The target was a site-specific integrase from Hyphomicrobiales: MAPERFIIAVPSEEDDPDAPLLASFSDYLHRVRGLEPNTREGVLLGGRRFLDWFRHDHPDQDLEALTAEQVLAAVEHRLSLSATSGSRTAATSHIRTFLRFLYWAGRHHQDLARIVPRTP

The starting design was a 77-residue minibinder: MRISREEARRRIKELIAEFVRIALEGRLSPEEIYAAFRRRAAEIIRAAMPDLSDDQVDLKADEALDDLIEAYRRARQ

Modelled complex:
């Protein structure tokens, strides 16, 4: 019996407290940003990964209380997992887009996307 | 027709200035401005980086759109 090694693919959407937020994020990417479907899929996964990291490292903290130091830590963490320059560029872009969404949606009081480094 | 990345940055900056003026005129909806800007930015990005996939171009054009939004916000002050 081979285990299903989908560590990232957690099975319970019914128990996912972030599902409503990610649905709103998906709508934002489509309606507000106008991203193409495949691009939205990747950006949405990046937002999920940010949330999973945040909930793991700061399980009792609300997203509204997210700090710049925590954002930079999230960026560093994502970059440490990214083997190529292309995946690193995508990771910072995904985090930046999610943070912009939190500000746009009123889920955070600051536009923290501005502190995320851009690749050249 | 390839252009350098430096030339592309210059053209994107000019495009942003153009679209800030268009936005300030108030003739187009935000949706019309964003769609037109993304199309023009994507053309420039492809000219500088022809080997990027469509998804990579889309993401870079979206980053340029962020610069437009910021520039527009500043211009309205």
């Amino acid at each position: 019996m081979a285990p299903e090694r989908f560590i990232i693919a957690v099975p319970s959407e019914e128990d996912d407290p972030d599902a409503p937020l990610l649905a709103s994020f998906s709508d934002y990417l489509h309606r507000v940003r106008g991203l193409e479907p495949n691009t939205r899929e990747g950006v949405l996964l990046g937002g999920r990964r940010f949330l999973d990291w945040f909930r793991h490292d700061h399980p009792d903290q609300d997203l509204e209380a997210l700090t710049a130091e925590q954002v930079l830590a999230a960026v560093e963490h994502r970059l440490s997992l990214s083997a190529t320059s292309g995946s690193r560029t995508a990771a910072t872009s995904h985090i930046r887009t999610f943070l912009r969404f939190l500000y746009w949606a009123g889920r955070h009081h600051q536009d923290l996307a501005r502190i995320v480094p851009r690749t050249p | 027709m390839r252009i350098s990345r430096e030339e592309a940055r210059r053209r994107i900056k000019e495009l942003i200035a153009e679209f800030v003026r268009i936005a300030l005129e108030g003739r187009l909806s935000p949706e019309e401005i964003y769609a037109a800007f993304r199309r023009r930015a994507a053309e420039i990005i492809r000219a500088a980086m022809p080997d990027l996939s469509d998804d990579q171009v889309d993401l870079k054009a979206d980053e340029a759109l962020d610069d437009l939004i910021e520039a527009y916000r500043r211009a309205r002050q």

The site was rich in arginine, with target Arg33, Arg96, Arg100 and Arg114 on helices and Arg118 on a loop. The binder faced them with its third helix, where Asp62, Glu63, Asp66, Asp67 and Glu70 formed salt bridges. Earlier in that helix, Asp58 and Leu59 lay against target Thr39, while Arg38 reached from helix 2 to the backbone of target Arg33. Every structure and every effect on binding described here was computed, not measured. Each variant was built on the best design so far, called the baseline.

E63D shortened an acidic side chain in helix 3, where Glu63 had a hydrogen bond to target Ser93 and a salt bridge to Arg96. The variant was predicted to outperform the starting design, and it became the baseline. Asp63 gave up Ser93 but paired with both Arg96 and Arg100 of the target. It also rested against target Arg118 and made a backbone hydrogen bond with it. The same charge on a side chain one carbon shorter probably fitted better among these arginines.

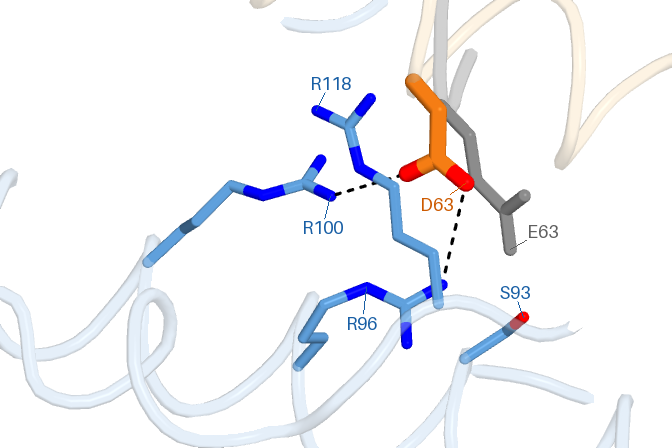
E63D with target Ser93, Arg96, Arg100 and Arg118, showing the old side chain in gray, the new one in orange and the target residues in blue. Throughout, dashed lines are the polar contacts of just the one model drawn; the discussion ignores those that don't recur across predictions.

R74E reversed a charge near the end of helix 3. Arg74 had been close to the like-charged target Arg114 in the starting design, but had no lasting contact in the baseline. The prediction put R74E behind the baseline, and it was dropped. Glu74 found no partner. Binder Leu59 gained a contact with target Ala90, but binder Arg5 lost a hydrogen bond to the target's Pro120 backbone, and Asp63 no longer rested against Arg118. The added acid may have shifted the binder slightly on the site.

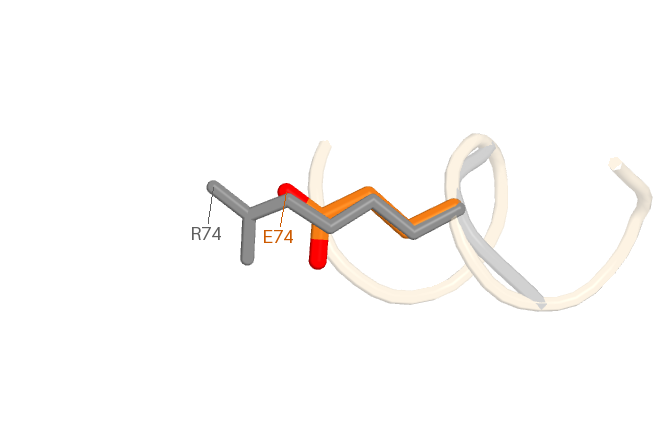
R74E, with the old binder laid onto the new pose and no target residue near enough to draw.

K60D reversed another charge in helix 3, at a lysine that only grazed target Thr119 and Pro120. Its modelled interface was far worse than the baseline's, and the binder could not be placed reliably on the target. Lys60 may have mattered more than its light contact suggested, perhaps by offering a positive group to the carbonyl oxygens at the end of the target chain.

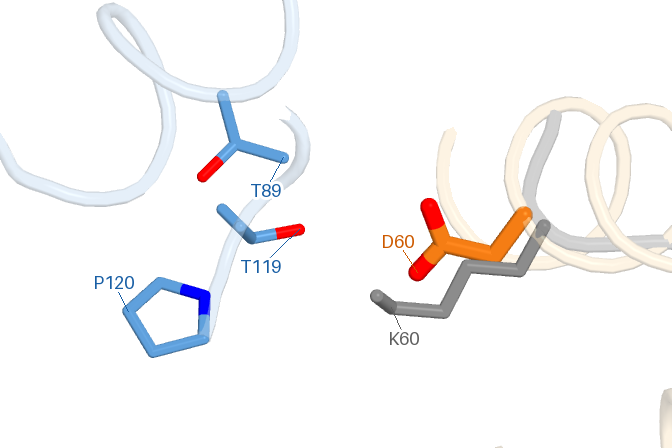
K60D with target Thr89, Thr119 and Pro120.

I69P put proline into helix 3 in place of an isoleucine that brushed target Arg33. In predicted binding, the variant underperformed the baseline. Pro69 made no consistent contact, and three binder residues lost interactions: Arg5 its hydrogen bond to target Pro120, Asp63 its packing against Arg118, and Asp66 its packing against Arg100. Proline cannot donate the backbone hydrogen bond that a helix needs, so it probably distorted the main binding helix.

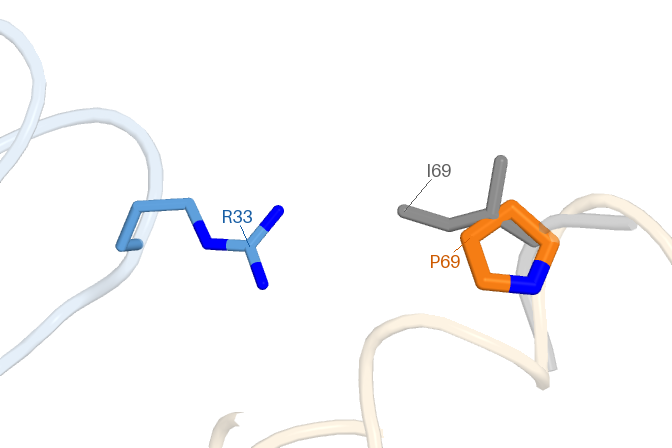
I69P beside target Arg33.

L65F introduced an aromatic ring into helix 3, where Leu65 made only glancing contact with target Arg33. If tested, it would be expected to come out far behind the baseline. No dependable bound arrangement emerged. Since the leucine did so little directly with the target, its job may have been to pack within the binder, in a space unsuited to a rigid ring.

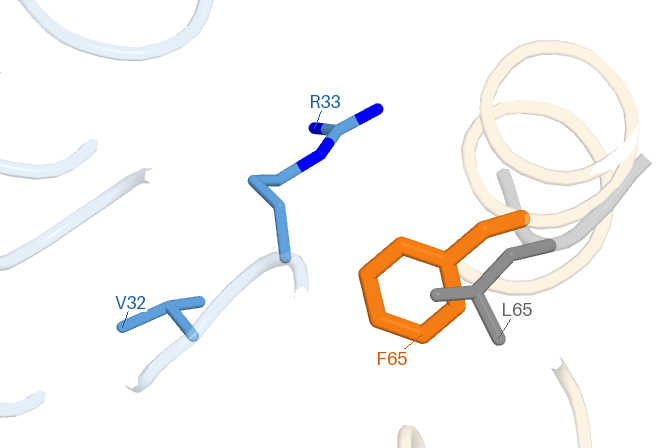
L65F with target Val32 and Arg33.

K60M returned to the lysine beside target Thr119 and Pro120, keeping a long side chain but removing its charge. The computed interface fell far short of the baseline's, and the binder's position was again uncertain. With both aspartate and methionine faring badly, the likely common cause was the loss of lysine's amino group, for which length alone did not compensate.

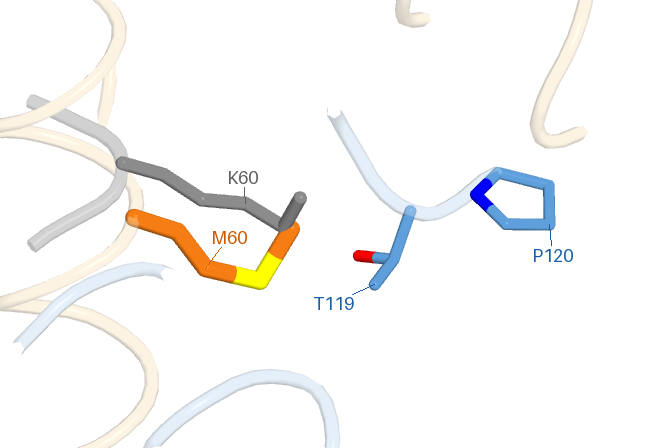
K60M with target Thr119 and Pro120.

L65R placed a positive charge at the helix 3 leucine that skimmed target Arg33. The variant was predicted to underperform the baseline by a wide margin, and it gave no convincing complex. Repulsion from Arg33 could have contributed, but a disturbance of leucine's packing would account for the phenylalanine result as well.

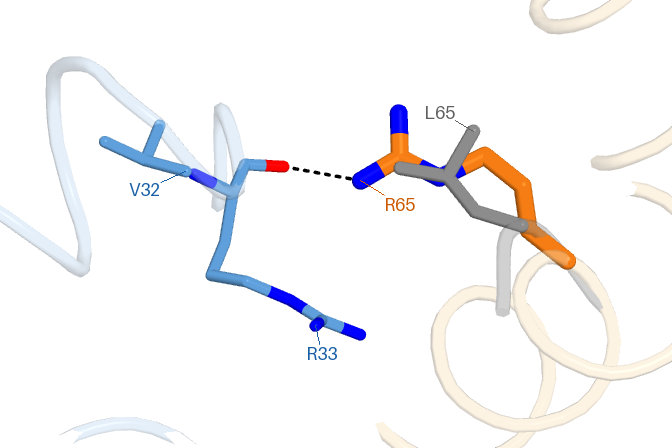
L65R with target Val32 and Arg33.

L65T swapped the same leucine, at the edge of target Arg33, for a small polar residue. It too was expected to finish far behind the baseline. Thr65 still brushed Arg33, but the contacts around it changed. Binder Leu59 picked up target Ala90 and His94, and Asp63 bonded to Ser93 while losing its packing against Arg118. Binder Arg5 and Arg38 lost their hydrogen bonds to the backbones of target Pro120 and Arg33. Taken together, the three substitutions suggested that leucine's shape and hydrophobicity helped hold the binding face in position.

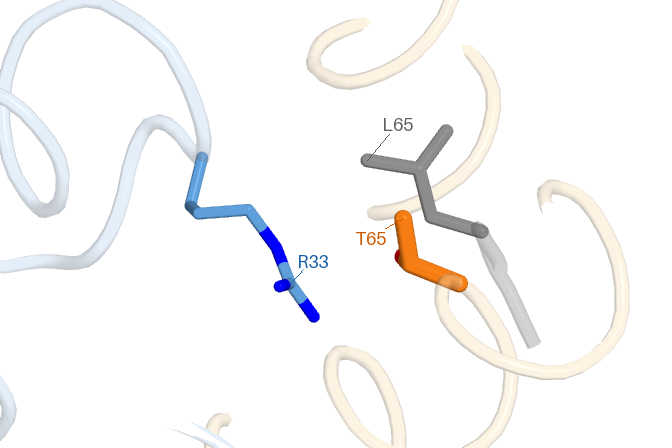
L65T beside target Arg33.

D58H changed a well-connected residue early in helix 3. Asp58 lay against target Glu36 and Thr39, hydrogen bonding to the Glu36 backbone and to Thr39. The predicted interface was much poorer than the baseline's, with no trustworthy placement of the binder. A compact carboxylate is a good acceptor for backbone NH and hydroxyl groups, and the bulkier, mostly neutral histidine probably could not stand in for it.

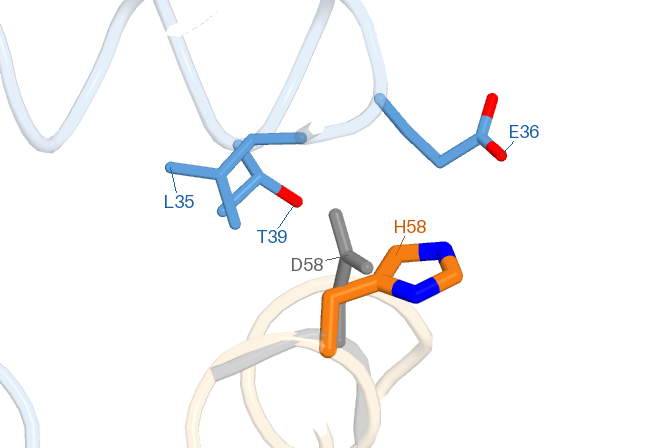
D58H laid onto the earlier design's pose, with target Leu35, Glu36 and Thr39.

D55N turned an acid into its amide near the start of helix 3, where Asp55 had only a faint contact with target Thr39. Its predicted binding roughly paralleled that of the baseline, which stayed in place. Asn55 settled against target Asn38 and Thr39 and made hydrogen bonds to Thr39, including its backbone. These extra contacts brought no clear benefit.

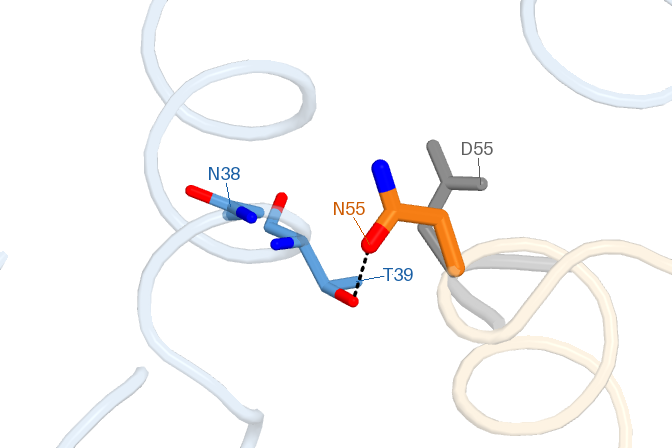
D55N with target Asn38 and Thr39.

D62A removed a carboxylate from the middle of helix 3. Asp62 formed salt bridges with target Arg33 and Arg100, made a backbone hydrogen bond to Arg33 and leaned on Leu35. The prediction left D62A far behind the baseline, without a well-defined complex. Alanine favors helices but cannot pair with arginine, so the lost salt bridges were the likely cause.

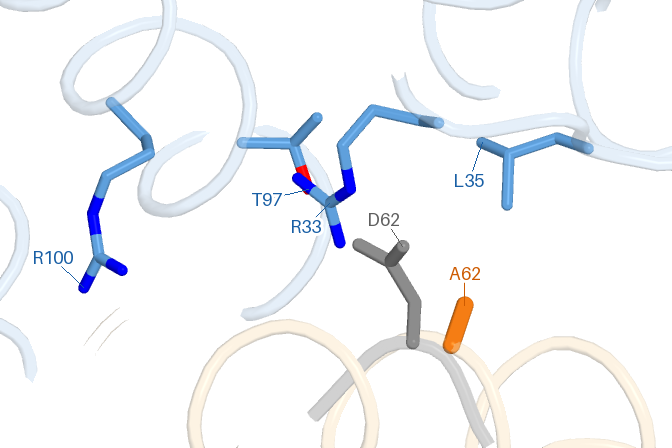
D62A with target Arg33, Leu35, Thr97 and Arg100.

M49R altered the loop before helix 3, where Met49 had no regular contact with the target. The modelled interface was better than the baseline's, and M49R was carried forward with E63D. Arg49 hydrogen bonded to the backbone of target Pro120, while binder Arg5 lost its own bond there. One arginine had in effect replaced another, and the loop may have been a better place from which to reach the end of the target chain.

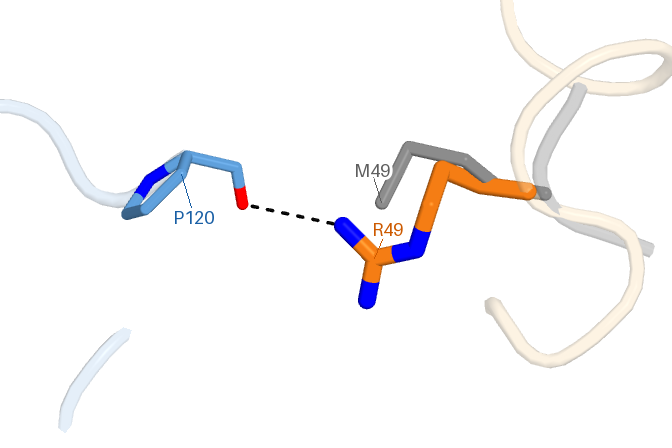
M49R beside target Pro120.

Y34T replaced a large aromatic residue in helix 2 that only just reached target Val32. The variant was predicted to outperform the baseline, which now became E63D+M49R+Y34T. Thr34 lightly touched target Val32 and Arg33, too small a change in contacts to explain the gain. Removing the ring may have let helix 2 sit more comfortably beside the target.

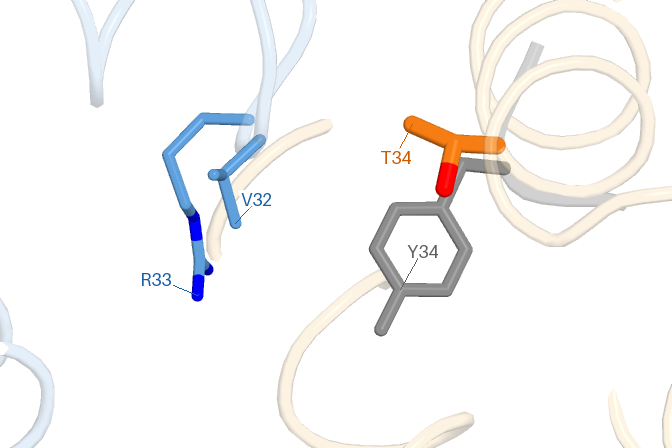
Y34T with target Val32 and Arg33.

L68F enlarged a helix 3 leucine that had no persistent target contact. In a test, it would be expected to come out about level with the baseline, and it was not kept. Phe68 did not engage the target either. This position apparently had room for a ring that position 65 could not accommodate.

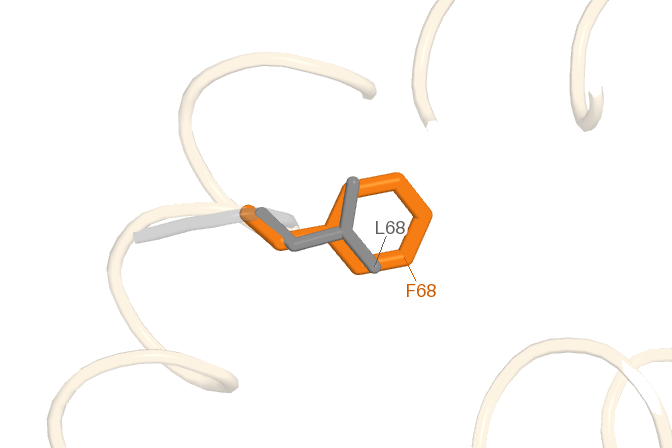
L68F, with no target residue near enough to draw.

D58N kept the shape of Asp58 but removed its charge. In this baseline, the aspartate nestled against target Leu35, Glu36 and Thr39, with hydrogen bonds to the Glu36 backbone and to Thr39. The computed interface was far worse than the baseline's. Asn58 still bonded to Glu36 and Thr39, but no longer to the Glu36 backbone, and it packed only against Thr39. Binder Asp55 also lost target Asn38, while Leu59 gained Ala90. Alongside D58H, this suggested that the site needed the carboxylate itself.

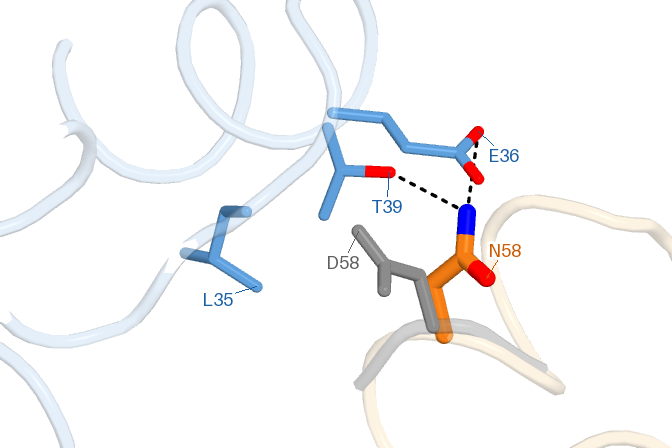
D58N with target Leu35, Glu36 and Thr39.

A36Q put a longer polar side chain on helix 2, at an alanine with no stable target contact. Predicted binding was about the same as the baseline's, and the substitution was left out. Gln36 also found no partner on the target, which probably explained why it made so little difference.

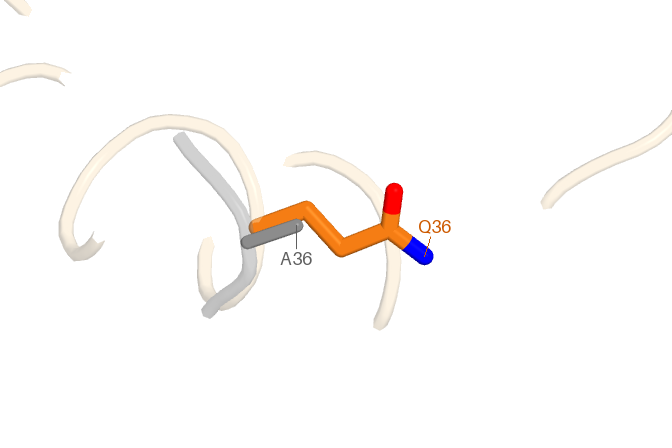
A36Q, with no target residue close enough to show.

L59A trimmed a helix 3 leucine that rested on target Thr39 and Ser93. It was predicted to land far behind the baseline. Ala59 scarcely reached target Thr89 and Ser93. Binder Gln56 gained a contact with target Gly86 and Asp62 a hydrogen bond to Thr97, but binder Arg38 lost its bond to the Gly34 backbone, and Asp55 lost its contact with Asn38 and its bond to Thr39. Leucine probably filled the space between two target helices and kept the nearby polar contacts aligned.

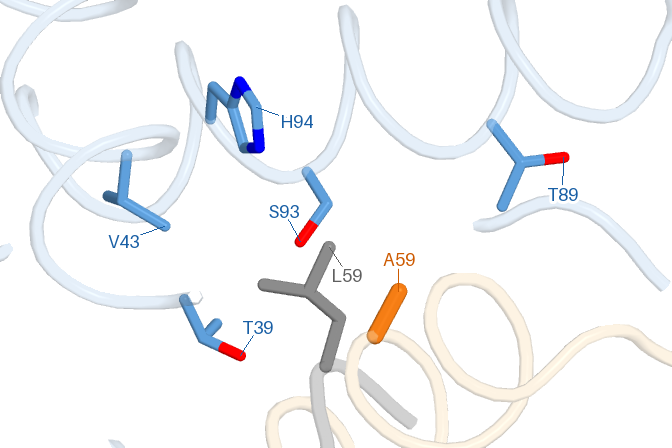
L59A with target Thr39, Val43, Thr89, Ser93 and His94.

The best design overall was E63D+M49R+Y34T, which had a confidently modelled interface and was predicted to bind far better than the starting design. Its sequence was: MRISREEARRRIKELIAEFVRIALEGRLSPEEITAAFRRRAAEIIRAARPDLSDDQVDLKADDALDDLIEAYRRARQ

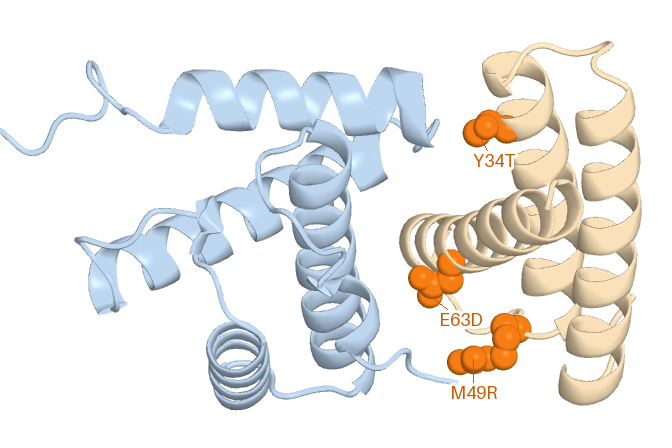
The final complex, with the target in pale blue, the binder in pale orange and the side chains that differ from the start as orange spheres.

For this target, the predictions favored a helix with acids placed to meet the arginines. In the final design, binder Asp62, Asp63, Asp66 and Asp67 paired with target Arg33, Arg96, Arg100 and Arg118, and aspartate was preferred to glutamate at position 63. Beside them, binder position 58 called for aspartate to grip the target's Glu36 backbone and Thr39, and position 59 for leucine's bulk against Thr39 and Ser93. Long, positive side chains suited the edges, where binder Arg38 bonded to the backbone of target Arg33 and Gly34, Arg49 to that of Pro120, and Lys60 to that of Thr119 and Pro120.

Among the binder's lightly contacting positions, the predictions favored threonine over tyrosine at 34 and leucine at 65, while 36, 55 and 68 tolerated the one change tried at each. They argued against removing the charge at 58, 60 or 62, shrinking Leu59, or putting proline into helix 3. Nor did an arginine-rich site welcome acids everywhere, since those added at 60 and 74 both weakened predicted binding.